A minibinder against an SRPBCC family protein

The target is an SRPBCC family protein from a Leptospiraceae bacterium.

Target sequence: MQTYFSYKSRFFCPKEELFKFHESPKGFETLVGLDPNVKVLKRPNSLLKGEEAILKVDIFPGISKNWISLHTDYKEKEYFEDTQMDGPFKKFIHKHIFSEDGDYSILEDRIEFDFFLLPISKYFIYLKLKPQFQKRHIVTAKTLGVKSENLFCGLYNK

Starting binder: MKTLREIVDEAYDEFVKEDGSADSPDAKLMAVVLQFILAEAAKANGDEDVPEPPPIRSFIPTY

The predicted pose of the binder on its target:
């Protein structure tokens, strides 16, 4: 059984414009900068498979942890994926999925995760992920100068 | 049948045993997460004097 978090929004712009933001240096800086308690120790040079990011997370007074992400899949203008290689999760696979919706686009942030004490802990994980992705999608739309609307936010198993 | 507190306490003890230290950053993080889970469950049960869960600054970095 696999546990997923999904946050899905419609963006009132072409898919190519939305994807280009996410592959840009400005996109990276905007999104990582939403959390003042995260410092970038190593920046990925692109979204391509094999790129690595190292982020220092200030979790709680006296507790910080490095998070190492590896980019594990990529398809231009359709999706990219980054996976936790070192961090507090047993598994954390984040797929960014872009699709067309007429003249507009849909972004789904889909996270497959495994964490200590599942299934009990999944509500803690949800409570942390939901506001982060809500802010992420709103700020993405604002930065692009377009409207967005949330289509889905939730947990599911597969 | 185990209570939620018993489940949480056993999970923490197992984590510390495998990690090798209760003083490590990982063990301290797990303690905070488990305290949060217990506090949320007590609120859901209608308990009135539930301590506030520990304030987590950040947990999952996304970019």
């Amino acid at each position: 059984m696999q546990t997923y978090f999904s946050y899905k929004s419609r963006f009132f712009c072409p898919k190519e414009e939305l994807f280009k933001f996410h592959e840009s240096p400005k996109g990276f800086e905007t999104l990582v900068g939403l959390d003042p308690n995260v410092k970038v120790l190593k920046r990925p040079n692109s979204l391509l498979k094999g790129e690595e990011a190292i982020l220092k997370v200030d979790i709680f007074p006296g507790i910080s942890k490095n998070w190492i992400s590896l980019h594990t899949d990529y398809k231009e203008k359709e999706y990219f994926e980054d996976t936790q290689m070192d961090g507090p999760f047993k598994k954390f696979i984040h797929k960014h999925i872009f699709s067309e919706d007429g003249d507009y686009s849909i972004l789904e942030d889909r996270i497959e995760f495994d964490f200590f004490l599942l299934p009990i802990s999944k509500y803690f994980i949800y409570l942390k992920l939901k506001p982060q992705f809500q802010k992420r999608h709103i700020v993405t739309a604002k930065t692009l100068g377009v409207k967005s609307e949330n289509l889905f936010c939730g947990l599911y198993n597969k | 049948m185990k209570t939620l507190r018993e489940i949480v306490d056993e999970a923490y003890d197992e984590f510390v045993k495998e990690d090798g230290s209760a003083d490590s950053p990982d063990a301290k993080l797990m303690a905070v997460v488990l305290q949060f889970i217990l506090a949320e469950a007590a609120k859901a049960n209608g308990d009135e004097d539930v301590p506030e869960p520990p304030p987590i600054r950040s947990f999952i970095p996304t970019y």

All structures and binding effects here are computed and would need experimental confirmation.

The first design makes the changes Arg57Tyr, Ser58Ala, Ile60Glu and Tyr63Phe in the binder's C-terminal tail, and is predicted to be strongly affinity-reducing. The salt bridge to target Asp58 and hydrogen bonds to target Asp35 and His71 disappear. Glu60 also puts a charge against target Trp67, Phe92 and Leu129, which is probably costly. The starting binder remains the reference.

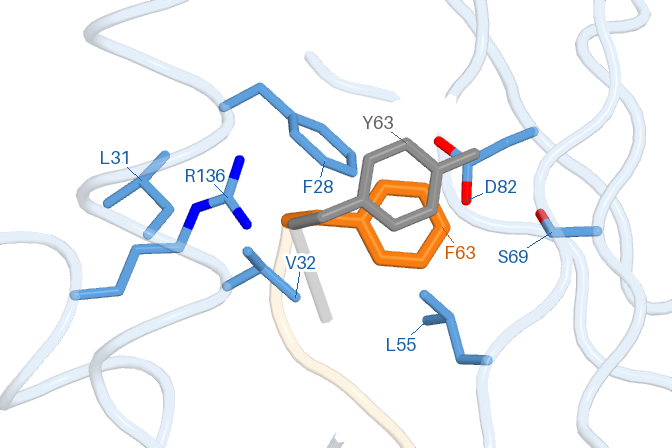
Tyr63Phe near target Phe28, Leu55 and Ser69, with the old side chain gray, the new one orange and target residues blue. Each close-up shows one of several predicted models, with close polar atoms joined by dashes; some don't hold up in repeat predictions, and the text doesn't count them.

Ile56Leu with Ser58Gly leaves predicted affinity about unchanged. Residue 56 trades target Phe124 and Lys128 for target Phe60, while Gly58 loses the bond to target Asp35 but keeps its backbone pairing with target Asp58. The serine hydroxyl seems dispensable here. Neither change is kept.

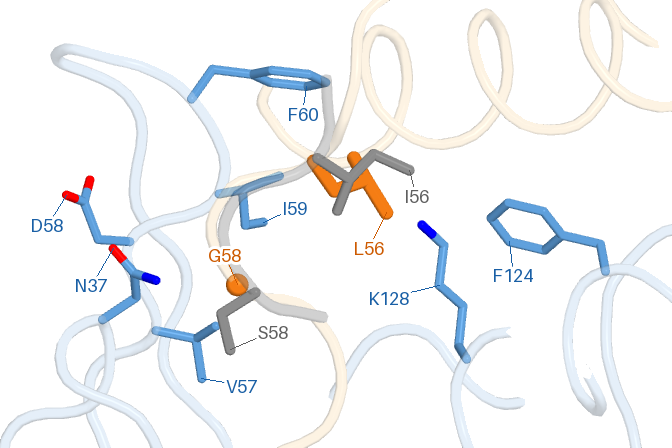
Ser58Gly and Ile56Leu near target Asp58, Phe60 and Phe124.

Next come Leu29Ala, Phe36Glu, Arg57His and Ile60Val, and the computed verdict is a badly impaired binder. No reliable complex emerges, so the new contacts are unknown. In the reference, helix 2 residues Leu29 and Phe36 cover target Ile59, Phe124 and Leu127, a greasy surface that alanine and glutamate should suit poorly.

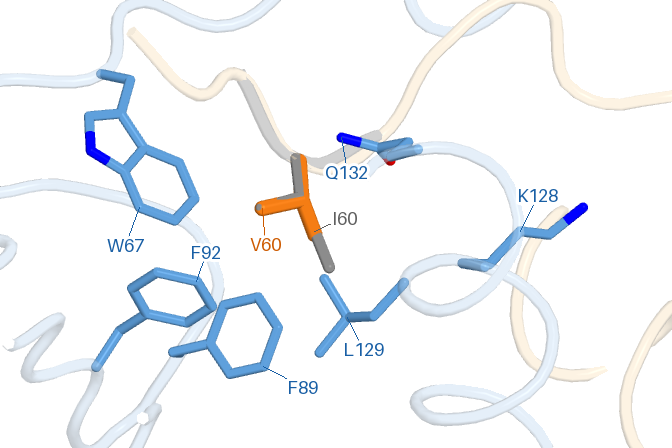
Ile60Val near target Trp67, Phe89, Phe92 and Leu129.

Setting Phe15Thr, Arg57Val, Phe59Val and Ile60Ser against the reference gives the reference a large predicted advantage. Again the binder cannot be placed with confidence. Its Phe59 and Ile60 normally nestle among target Phe89, Phe92, Phe115 and Leu129, and shrinking both plausibly loosens the tail.

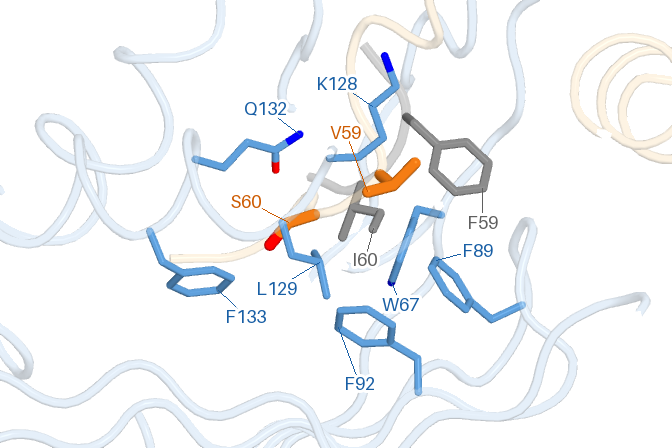
Phe59Val and Ile60Ser near target Trp67, Phe89 and Phe92.

The variant with Pro25Lys, Leu29Ile, Ile37Val and Ile60Val is roughly affinity-neutral in the model, and is not retained. On helix 2, Lys25 bonds to the backbone of target Ser64 and Ile29 spreads its contacts, while Val37 withdraws from target Ser121. Val60 keeps all the isoleucine's partners, so a slightly smaller hydrophobe appears acceptable there.

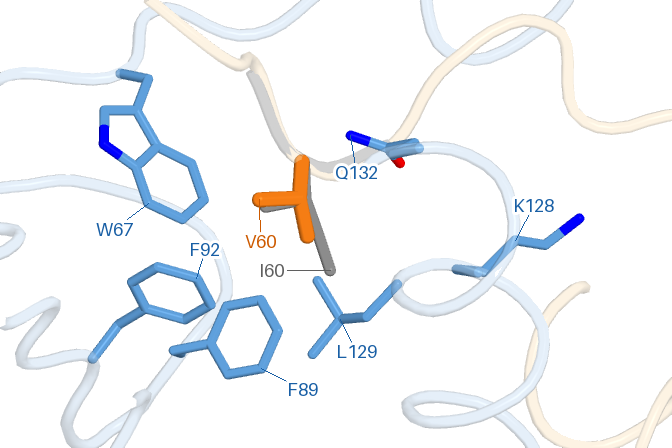
Ile60Val beside target Trp67, Phe92 and Gln132.

Together, Phe15Val, Lys28Leu, Met30Ala and Phe36Gln decrease predicted affinity. Leu28 and Ala30 keep their partners, target Ile63 and Phe116. Val15, on helix 1, slips off target Phe116, and Gln36 retains target Phe124 but not Leu127. Thinner hydrophobic cover is a possible cause.

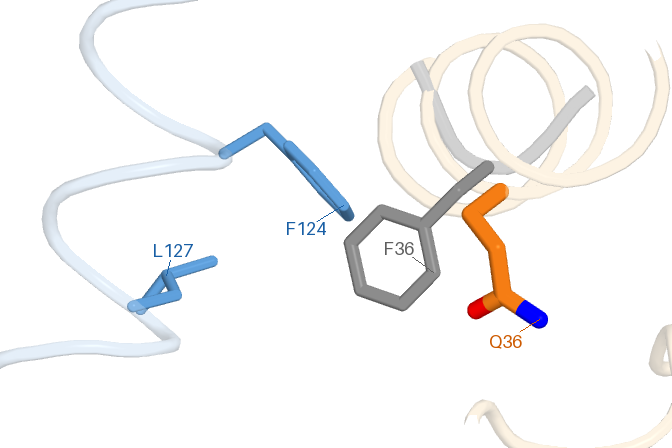
Phe36Gln beside target Phe124 and Leu127.

For Phe15Ile with Phe36Arg, the prediction is an impaired binder. Ile15 still touches target Phe116, which points suspicion at Arg36: it meets only target Phe124, offering a charged side chain where a ring lay against a ring.

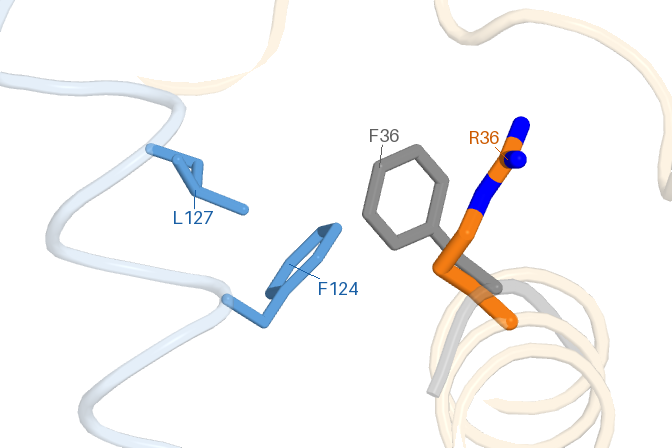
Phe36Arg beside target Phe124 and Leu127.

Comparing Phe15Leu plus Ser58Asp with the reference, computed binding favors the reference. Leu15 has no lasting target contact. Asp58 forms a salt bridge with target Lys128 but gives up its bonds to target Asp35 and the backbone of target Asp58, and binder Phe59 leaves target Phe115 and Phe124. The new charge may pull the tail out of position.

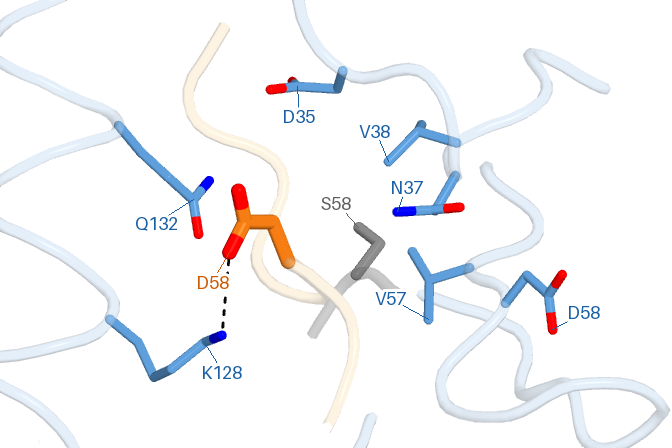
Ser58Asp near target Asp35, Asp58 and Lys128.

Phe36Met, Pro55Phe, Pro61Trp and Tyr63Val make a combination predicted to be severely affinity-reducing, with no dependable binding mode. Binder Pro61 had fitted among target Val38, Leu55, Val57 and Trp67, where tryptophan is probably too large. Valine, in turn, could hardly fill the pocket occupied by binder Tyr63.

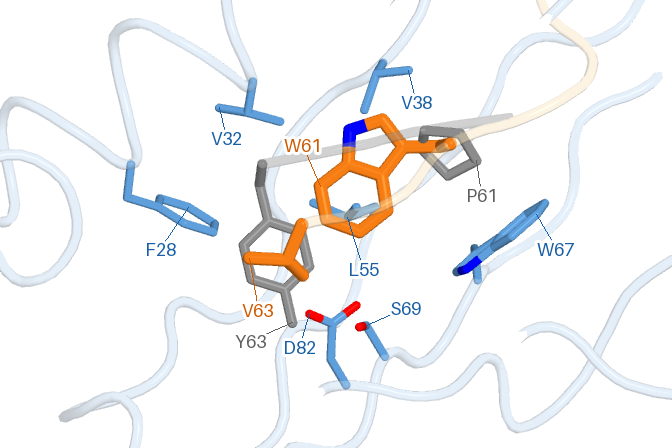
Tyr63Val and Pro61Trp near target Phe28, Leu55 and Trp67.

The changes Asp26Glu, Lys28Phe, Leu29Phe and Ser58Gly sharply lower expected affinity. Glu26 only grazes target Lys65, the aspartate's salt-bridge partner, while the new rings add contacts with target Phe60 and Pro88. Since Gly58 was tolerated earlier, the helix 2 changes are likelier culprits, although the contacts do not explain so large a drop.

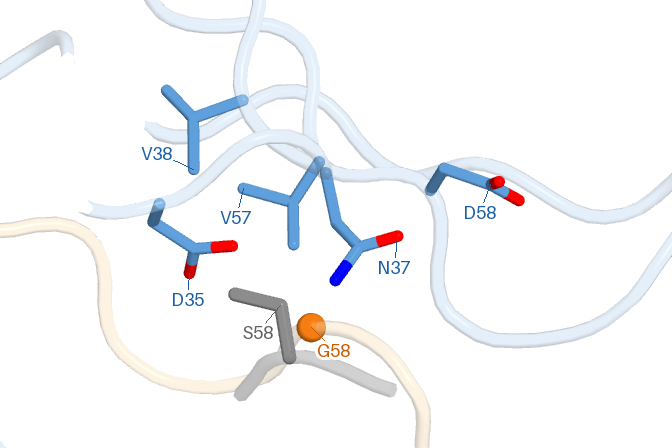
Ser58Gly near target Asp35 and Asp58.

With Val33Asp and Pro54Ile, the modelled verdict is a greatly impaired binder. Ile54 in the tail settles against target Phe60. Asp33, on helix 2, still faces target Phe115 and Phe124, and burying a carboxylate between these rings is the probable penalty.

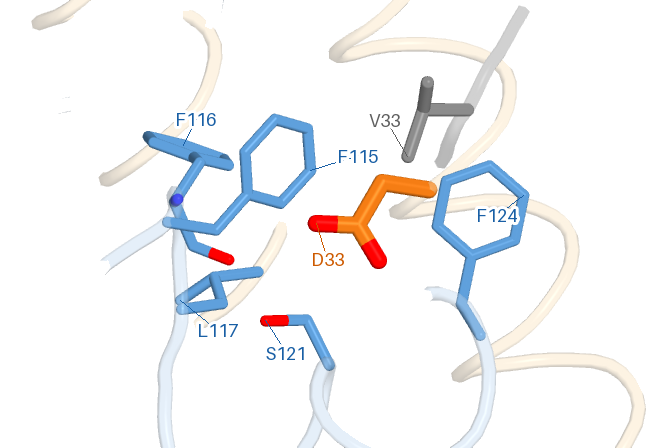
Val33Asp near target Phe115 and Phe124.

Against Val33Ile with Phe36Leu, the reference holds the predicted advantage. Ile33 keeps the valine's partners, but Leu36 no longer reaches target Leu127, and binder Ile56 loses target Phe124. Hydrophobicity alone may not suffice at 36, though the extra bulk at 33 could also matter.

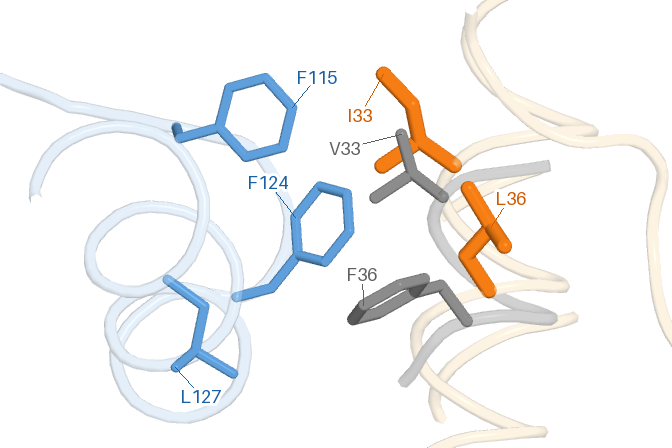
Val33Ile and Phe36Leu near target Phe115, Phe124 and Leu127.

Asp26Asn with Met30Ala is computed to be affinity-enhancing. Asn26 exchanges the salt bridge to target Lys65 for a hydrogen bond to the backbone of target Gly87 and contact with target Pro88. Ala30 still touches target Phe116, and binder Val8 and Tyr12 now meet target Leu117 and Phe116, respectively. A neutral amide and a smaller side chain may let the helices seat better. This design becomes the reference.

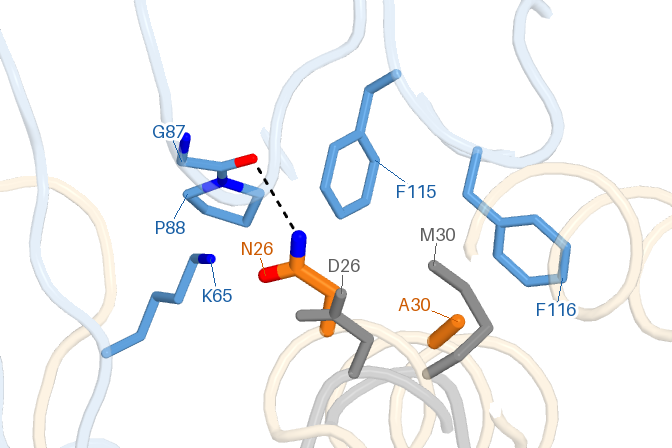
Asp26Asn and Met30Ala near target Lys65, Gly87, Pro88 and Phe116.

On this new background, Phe36Asn and Tyr63Phe decrease predicted affinity. Asn36 still touches target Phe124, but without an aromatic face. Phe63 stays in its pocket yet loses target Val32 and the hydrogen bond to target His71, suggesting that the hydroxyl is useful.

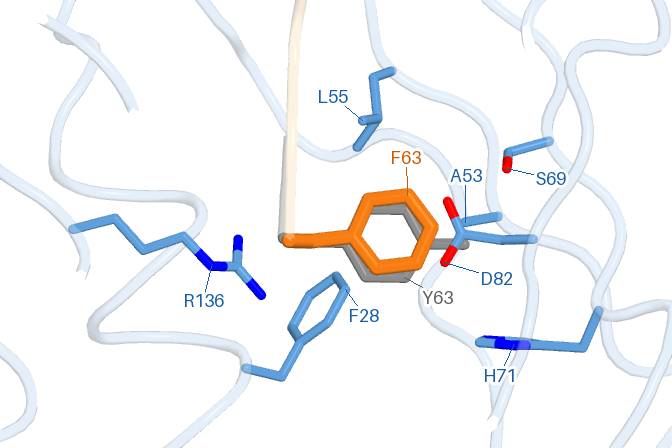
Tyr63Phe near target Phe28, Ser69 and His71.

The next design carries Asn26Glu, Ile56Leu, Ser58Gly and Thr62Val, and its predicted verdict is impaired binding. Val62 keeps target Phe133, and the changes at 56 and 58 were previously neutral as a pair. Glu26 restores the salt bridge to target Lys65 at the expense of target Gly87 and Pro88, and the new helix 1 contacts vanish, so the acid seems the likeliest cause.

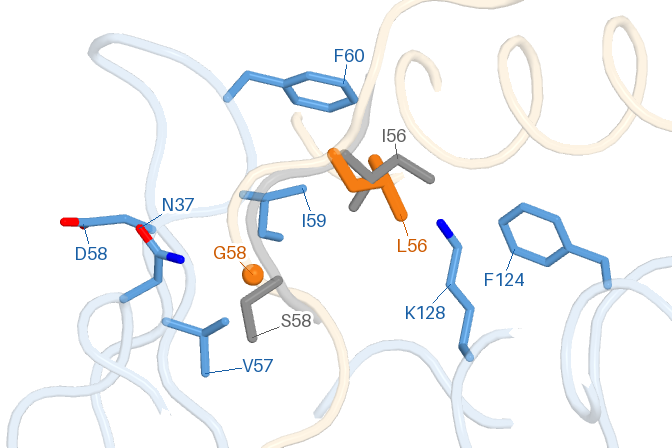
Ser58Gly and Ile56Leu beside target Asp58, Phe60 and Phe124.

Val8Ile, Tyr12Phe, Ile60Val and Tyr63Arg, weighed against the reference, fall far behind in computed binding. Phe12 and Val60 preserve their contacts, while Ile8 only brushes target Leu117. Arg63 still bonds to target His71 but abandons much of the pocket, including target Val32, Ala53 and Leu55. The hydrogen bond apparently cannot compensate for the missing ring.

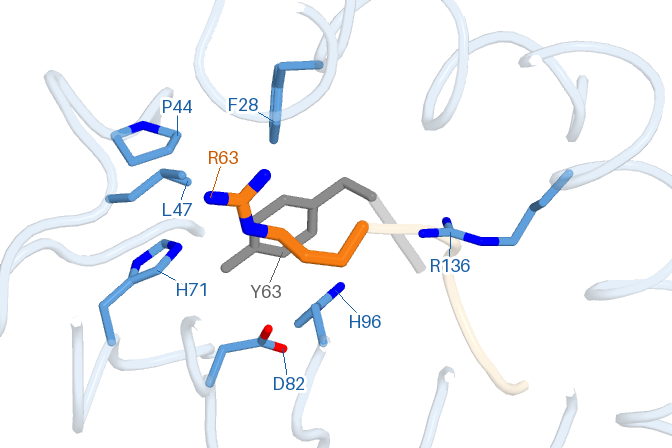
Tyr63Arg near target Phe28, His71 and Asp82.

The Ile56Glu and Phe59Trp variant is predicted to be strongly affinity-reducing. Glu56 swaps packing on target Phe60 and Phe124 for a salt bridge with target Lys128. Trp59 keeps most of the phenylalanine's partners, but binder Arg57 loses its salt bridge to target Asp58. Either the charge or the larger ring may displace the tail.

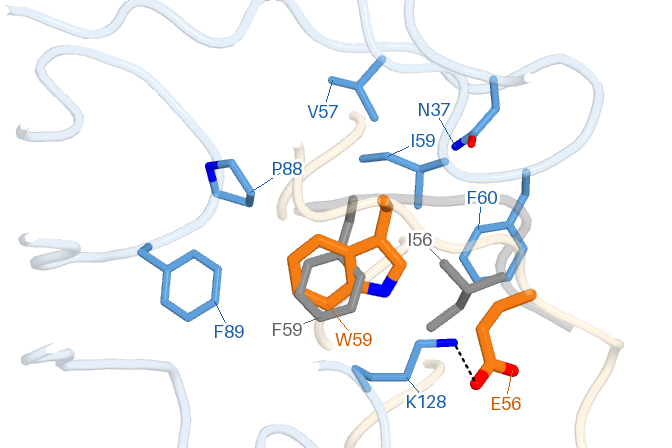
Phe59Trp and Ile56Glu near target Phe60, Phe89 and Lys128.

Val8Ala, Phe15Val, Val32Ala and Leu34Lys together increase predicted affinity. All keep their target partners: Leu117 for Ala8, Phe116 for Val15 and Lys34, and Phe60 for Ala32. In the tail, Pro54 gains target Phe60 and Tyr63 adds a hydrogen bond to target Ser69. Smaller side chains may let the helices settle, but no single change can be credited. All are kept.

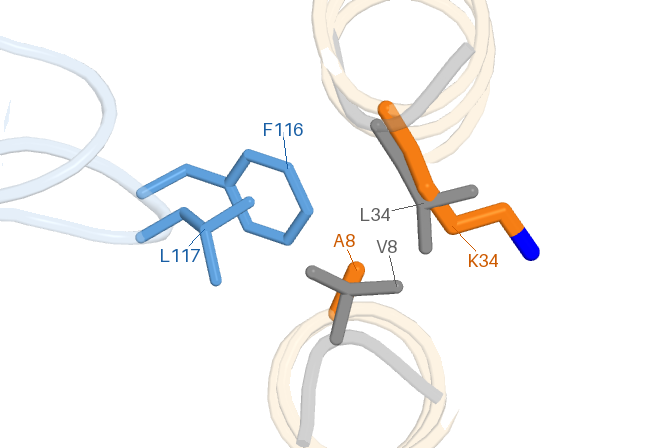
Val8Ala and Leu34Lys near target Phe116 and Leu117.

This last design is the best overall and is predicted to bind far better than the start, with a confidently modelled interface. It carries Val8Ala, Phe15Val, Asp26Asn, Met30Ala, Val32Ala and Leu34Lys.

Final binder: MKTLREIADEAYDEVVKEDGSADSPNAKLAAAVKQFILAEAAKANGDEDVPEPPPIRSFIPTY

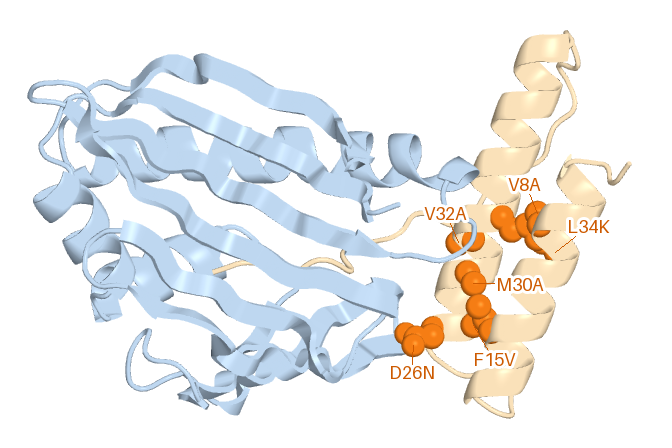
The final complex, with the target pale blue, the binder pale orange and side chains that differ from the start as orange spheres.

The predictions favor a binder that keeps its tail intact, although every change was tested in combination. That means Arg57 alongside target Asp58 and Ile59, Phe59 against target Phe89 and Phe115, isoleucine or valine at 60 near target Phe92 and Leu129, and a compact Pro61 by target Trp67. Tyr63 supplies both a ring for the pocket around target Phe28 and Leu55 and a hydroxyl for target Ser69 and His71.

On the helices, the models prefer Val33 and an aromatic Phe36 against target Phe124, and a neutral Asn26 by target Gly87. Small side chains at binder positions 8, 15, 30 and 32 are compatible with the best predicted binding. They disfavor acids at 33, 56 and 60, which face hydrophobic target surfaces, and salt bridges to target Lys128 gained at the cost of packing or backbone pairing.